# An antibody Fv against a DUF3574 domain-containing protein

This site mixes aromatic and aliphatic side chains on helices with glutamines, lysines and acidic residues. A binder must cover the nonpolar surface while supplying partners for the polar groups it takes out of water. The target is a DUF3574 domain-containing protein from Bacteroidota, possibly one domain of it.

Target sequence: MYRLLILYLVVLSCSPQRMMETHLYFGQSKPSGGVITESEWNQFKDNYISKVFKEGSTVVNVTGNWYDPDSHQLITEPTYQVIYFYKRSGDISKQIDSLRYWYKTQFQQQSVLRVDRKVKASF

Starting Fv: VH: QVQLKQSDAELVKPGASVKISCKASGYNFASSYMHWVKQKPEQGLDWIGYIYVRNDETKYNEKFKDKVTLTADKSSSTASMHLNSLTSEDSAVYFCKRYASFADYWGQGTTLTVSS VL: DILMTQSHKFMSTSVGDRVSITCKASQDINIFAAWYQQKPGRSPKVLIYSADVRATGVPDRFTGSGSGTDFTLTISNVQSEDLTDYFCQQLLEEPTTFGVGTKLELK

All structures and outcomes here are computed, and none has been tested experimentally. Binder residues are marked heavy or light and numbered sequentially along each chain; unmarked residues belong to the target. Each step mutates the parent sequence, the best design so far, which changes only where stated.

## CDR-H2 and the light-chain loops

If heavy Y52N, heavy R54K and light Y49K are introduced, binding is predicted to weaken. Heavy N52 and heavy K54 engage Q110, but the salt bridges from heavy R54 to D68 and D70 disappear. Light position 49 remains marginal, while heavy F102 loses F44 and Y48, suggesting a wider disturbance.

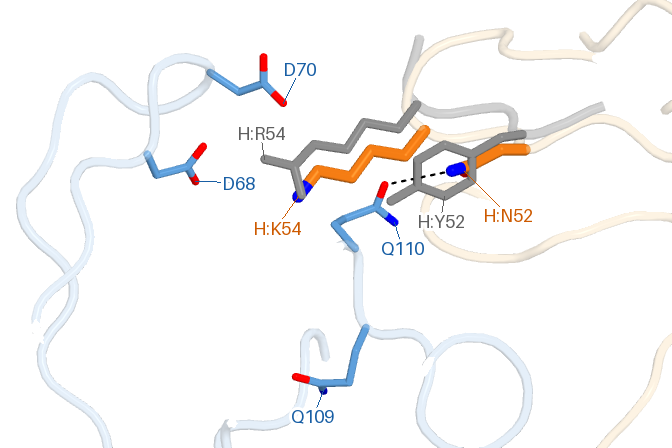
Heavy R54K and Y52N near D68, D70, Q109 and Q110, with old side chains gray, new ones orange and target residues blue. Only one of the repeated predictions is pictured each time, with dashes for its possible hydrogen bonds; the text counts only contacts that most of the models share.

Following heavy S32Y, heavy R98T, light S50N and light E93P, predicted binding falls sharply. In the parent sequence, the two heavy residues only graze Q108, light S50 hydrogen-bonds to N47 and K51, and light E93 pairs with K94. Proline cannot keep that salt bridge, but the variant has no reliable modelled pose, so the cause stays open.

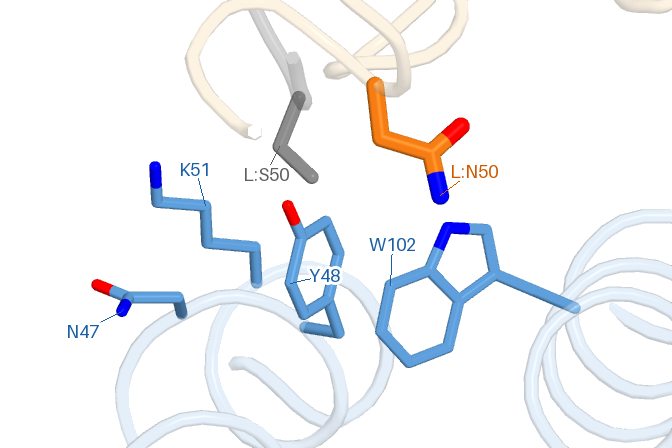
Light S50N near N47, Y48, K51 and W102.

The variant with heavy R54N, heavy Y99V and light F32V is predicted to bind far worse. Its placement is also uncertain. It gives up the charge facing D68 and D70, the heavy Y99 ring against W102 and T105, and the light F32 ring among Y48, V52, Q95, S98, L99 and W102. Valines probably leave these surfaces poorly covered.

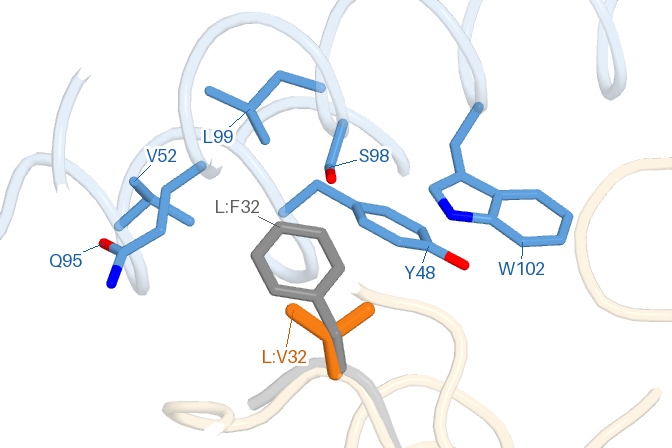
Light F32V, laid onto the parent pose, with Y48, V52, Q95, S98, L99 and W102.

## The CDR3 loops and their neighbors

With heavy D104A, light L91M and light L92F, binding is expected to stay about the same. Heavy position 104 has no stable contact either way. Light M91 keeps its packing on W102 but loses a backbone hydrogen bond, and light F92 retains leucine's contacts with K94, Q95 and S98. New heavy-chain contacts with Q108 bring no evident net gain.

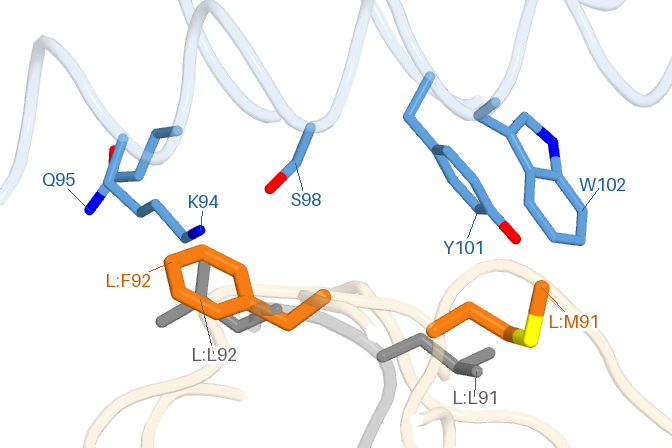
Light L92F and L91M with K94, Q95, S98, Y101 and W102.

Following heavy Y99F, A100L, S101N and F102A, modelled binding is reduced. Heavy F102 lies against Q43, F44, Y48, Q106 and F107 in the parent sequence, whereas alanine only brushes Q106. Backbone hydrogen bonds to Q106 and Q108 also vanish, although heavy F99 keeps its packing and heavy L100 reaches Q108. The missing ring is a plausible cause, but it is not isolated.

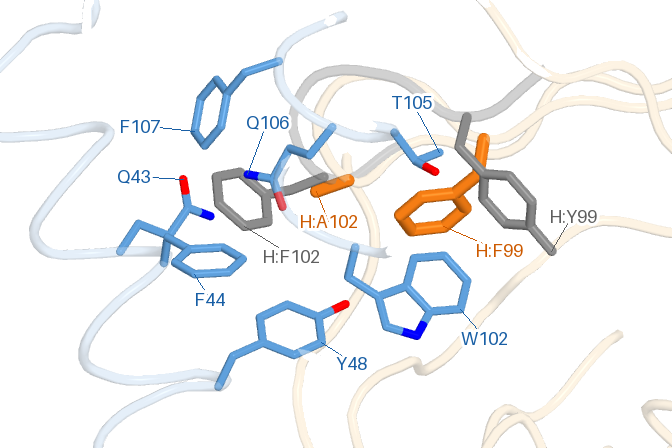
Heavy F102A and Y99F with Q43, F44, Y48, W102, T105, Q106 and F107.

The combination of heavy N28D, heavy A100S and light L92F is predicted to bind better, and it becomes the parent sequence. Heavy D28 now rests against the target's S32, while heavy S100 remains peripheral. Light F92 keeps leucine's partners, and heavy S32, Y33 and Y52 engage Q108. Light L92F and these Q108 contacts also appear in the neutral fourth step, so they do not explain the gain alone.

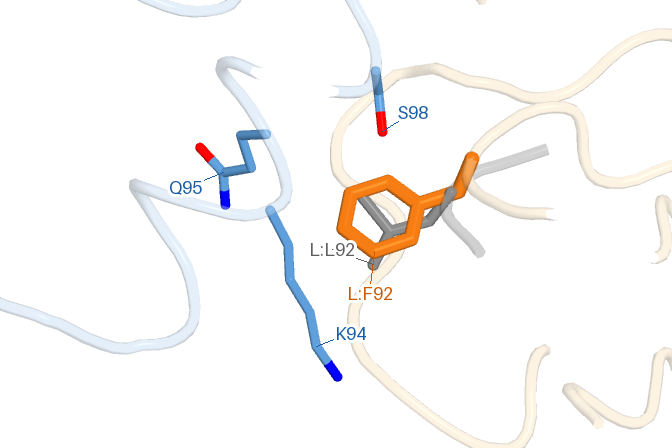
Light L92F with K94, Q95 and S98.

If heavy S100H, heavy A103R and light I31S are added, predicted binding improves, and all three are carried forward. The heavy positions remain at the fringe of Q106. Light S31 gives up isoleucine's packing on K51 and V52, while light N30 gains a hydrogen bond to the K51 backbone. The smaller residue may let the loop settle, but heavy R54 loses D70, and the contacts offer no clear explanation.

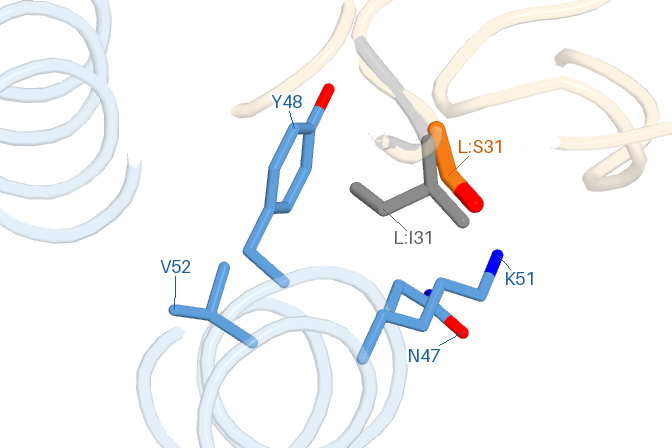
Light I31S with N47, Y48, K51 and V52.

## CDR-L1, CDR-L2 and CDR-H3

Following heavy S31M, light F32N and light Y49I, predicted binding is greatly reduced. Heavy M31 touches P31 as serine does. Light N32, however, loses the ring's packing on Y48, V52, S98 and L99, and light I49 withdraws from Y48. Hydrogen bonds to Q95 and S98 also go. A small amide probably suits this largely nonpolar patch poorly.

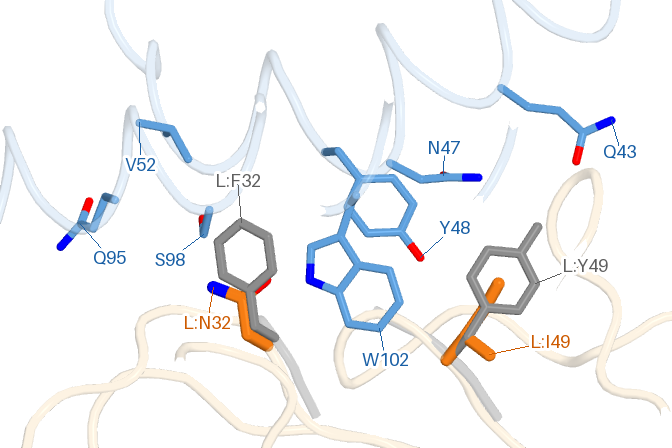
Light F32N and Y49I with Q43, N47, Y48, V52, Q95, S98 and W102.

The heavy R54K, H100S and S101N variant is predicted to bind about as well as the parent sequence. Heavy K54 keeps the D68 salt bridge and adds a hydrogen bond to Q110, and heavy S100 stays marginal. Heavy N101 preserves serine's bonds to E40 and Q106, so either small polar residue appears to serve.

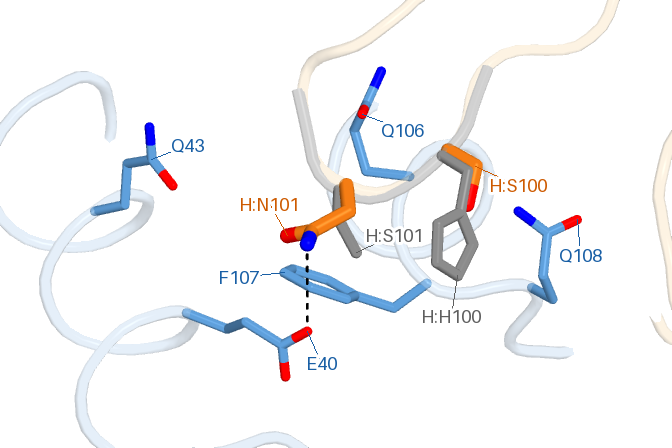
Heavy S101N and H100S with E40, Q43, Q106, F107 and Q108.

If heavy R54K and S101N are instead joined by light A55Q, binding is expected to change little. Heavy K54 pairs with D68, and light position 55 stays off the target. Heavy N101 holds E40 and the backbone pairing with Q106, though another bond to Q106 lapses. Small gains at W102 make no evident difference.

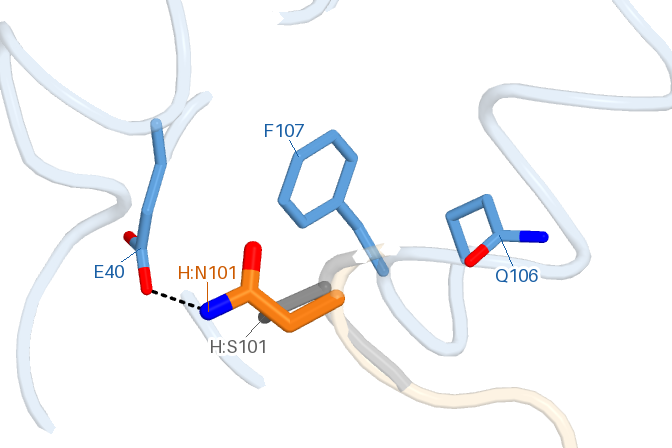
Heavy S101N with E40, Q106 and F107.

Following heavy S32V, heavy S101T, light Q27R and light F32L, modelled binding drops steeply. Heavy V32 remains peripheral, heavy T101 loses the hydrogen bond to E40, and light R27 brings positive charge near K94. Heavy Y33 and Y52 also release Q108. Light L32 only skims S98, suggesting that hydrophobicity cannot replace the ring's size and shape.

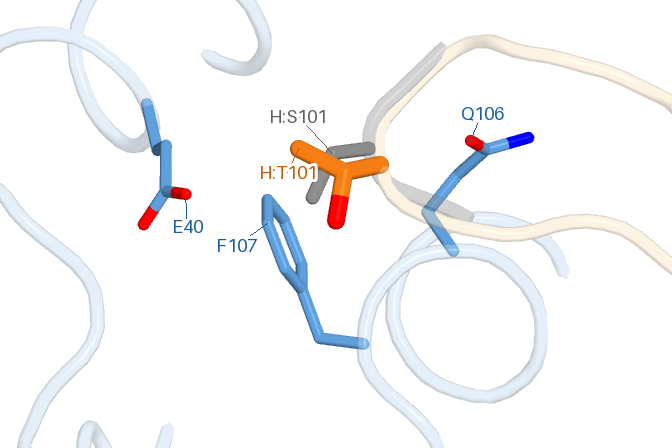
Heavy S101T with E40, Q106 and F107.

The variant carrying heavy D28S, light F32V and light S50N is predicted to bind much more weakly. Heavy S28 loosens from the target's S32. Light N50 keeps the backbone-mediated bonds to N47 and K51 but loses the side-chain bond to K51. Light V32 abandons Y48, V52 and L99, and light F92 again loses its bond to S98, which suggests that the ring supports neighboring contacts.

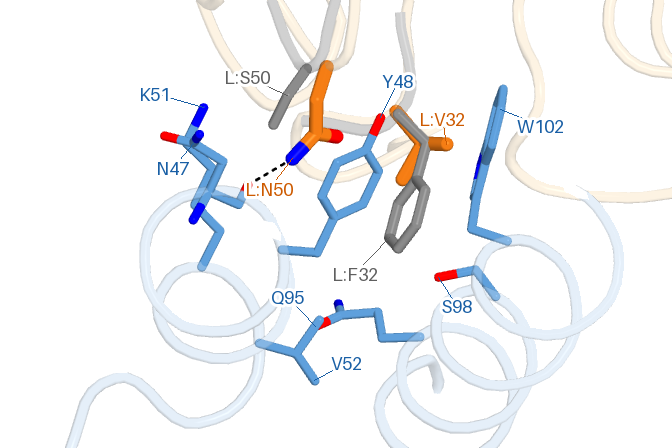
Light S50N and F32V with N47, Y48, K51, V52, Q95, S98 and W102.

## CDR-H1 and the edges of the site

With heavy D28N, heavy S31D and light L91G, predicted binding stays about level. Heavy N28 eases away from the target's S32, and heavy D31 still meets P31. Light G91 exchanges packing on W102 for a backbone hydrogen bond, while light F32 gains contact with that tryptophan, perhaps compensating.

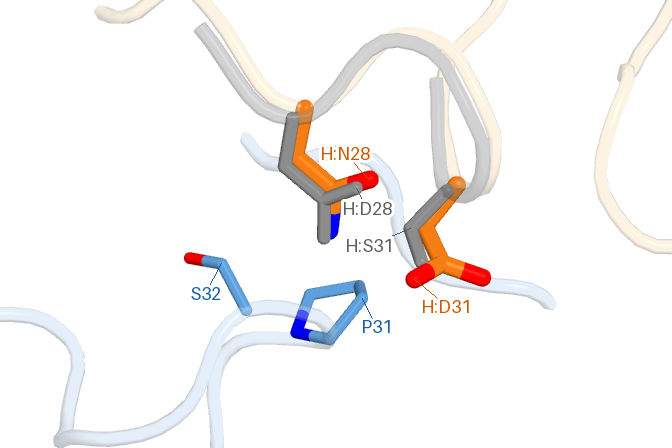
Heavy S31D and D28N with target P31 and S32.

Following heavy Y33W, heavy H100L, light D28V and light F92W, predicted binding is much weaker. No dependable pose emerges. In the parent sequence, heavy Y33 fits against T105, Q108 and Q109, and light F92 against K94, Q95 and S98, so tryptophan may be too bulky at either position. Heavy H100 is marginal, and removing the light D28 charge near D91 evidently does not rescue the variant.

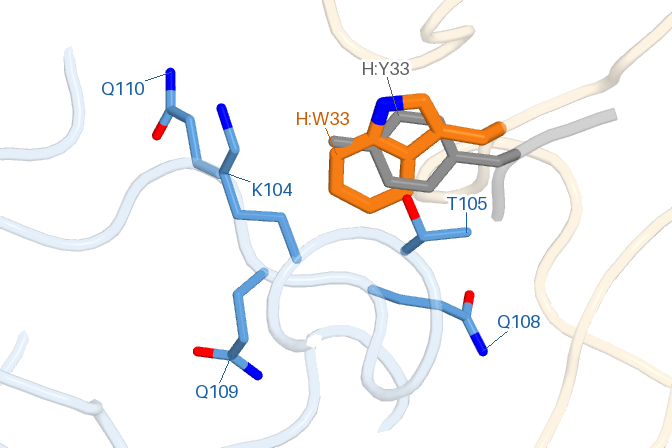
Heavy Y33W with K104, T105, Q108, Q109 and Q110.

The heavy S31G, R54K and R103S variant is predicted to bind about the same. Heavy K54 reaches D70 and Q110 as well as D68, while heavy G31 loosens from P31 and heavy position 103 still only grazes Q106. The added polar contacts may be offset, or too exposed to water to contribute much.

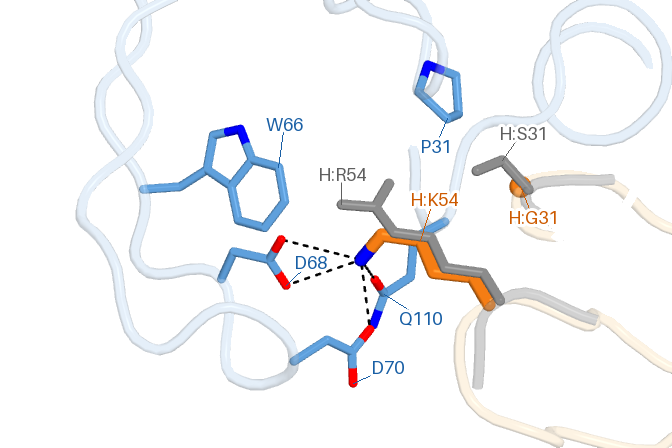
Heavy R54K and S31G with P31, W66, D68, D70 and Q110.

If light D28Y, N30I and F32T are introduced, binding is predicted to weaken greatly. Light Y28 gains K54 and Q95 on the target, and light I30 trades hydrogen bonds for packing on K51, V52 and Q95. Light T32 keeps only a faint contact with S98. New contacts along the loop apparently cannot make up for the lost ring and hydrogen bonds.

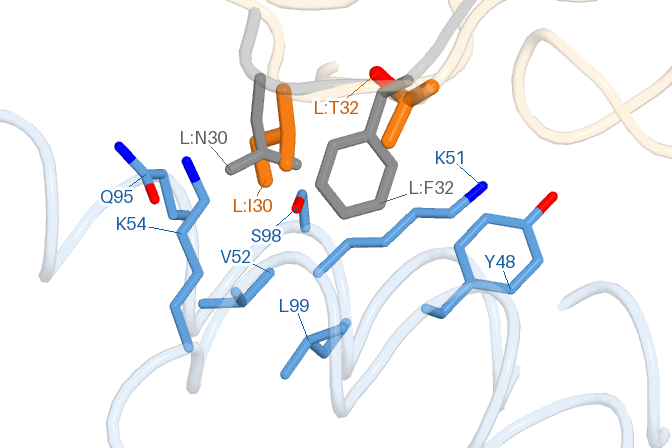
Light N30I and F32T with Y48, K51, V52, K54, Q95, S98 and L99.

Following heavy R54K with light A33L, A55Q and E94I, predicted binding is enhanced, and all four mutations are kept. Heavy K54 retains D68 and adds Q110. Light I94 lies against Y101 without glutamate's hydrogen bond, while light L33 and Q55 make no lasting target contact. Heavy R54K and light A55Q occur earlier without benefit, so a nonpolar partner for Y101 or loop support from light L33 may matter, though neither is isolated.

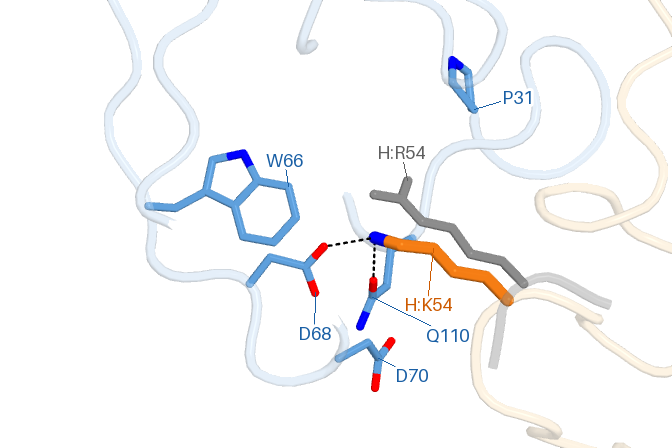
Heavy R54K with P31, W66, D68, D70 and Q110.

## The resulting interface

This variant is the best overall, with a confidently modelled interface and far better predicted binding than the starting Fv. It carries heavy N28D, R54K, A100H and A103R, and light I31S, A33L, A55Q, L92F and E94I.

Final Fv: VH: QVQLKQSDAELVKPGASVKISCKASGYDFASSYMHWVKQKPEQGLDWIGYIYVKNDETKYNEKFKDKVTLTADKSSSTASMHLNSLTSEDSAVYFCKRYHSFRDYWGQGTTLTVSS VL: DILMTQSHKFMSTSVGDRVSITCKASQDINSFLAWYQQKPGRSPKVLIYSADVRQTGVPDRFTGSGSGTDFTLTISNVQSEDLTDYFCQQLFEIPTTFGVGTKLELK

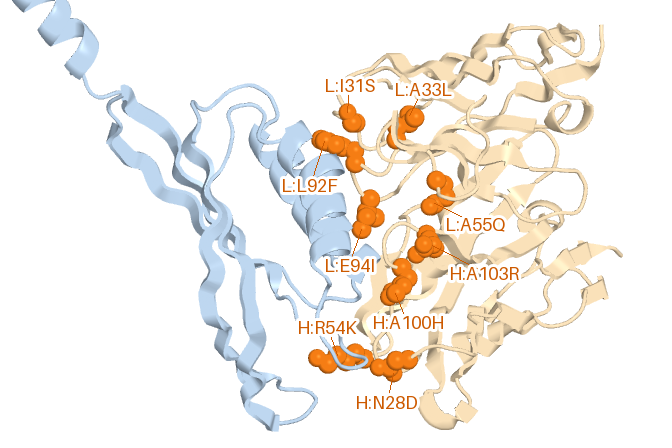
The final complex, with the target pale blue, the binder pale orange and side chains that differ from the start as orange spheres.

The predictions favor aromatic residues against the target's helices. The strongest case is light F32 on Y48, V52 and L99: every variant replacing it fares far worse, although always alongside other mutations. Heavy F102 on F44, Y48 and F107, and heavy Y99 on W102 and T105, also appear worth keeping.

Around these rings, the favored designs place serine or asparagine at heavy 101 for E40 and Q106, and tyrosines at heavy 33 and 52 for Q108. Light N30 and S50 supply hydrogen bonds along the helices, light D52 pairs with K51, and arginine or lysine at heavy 54 pairs with D68. Light F92 and I94 cover the surface from K94 to Y101, while heavy 31, 100 and 103 and light 91 tolerate variety.

The predictions argue against shrinking the central rings and, less firmly, against light S50N, tryptophan at heavy 33 or light 92, and positive charge beside K94.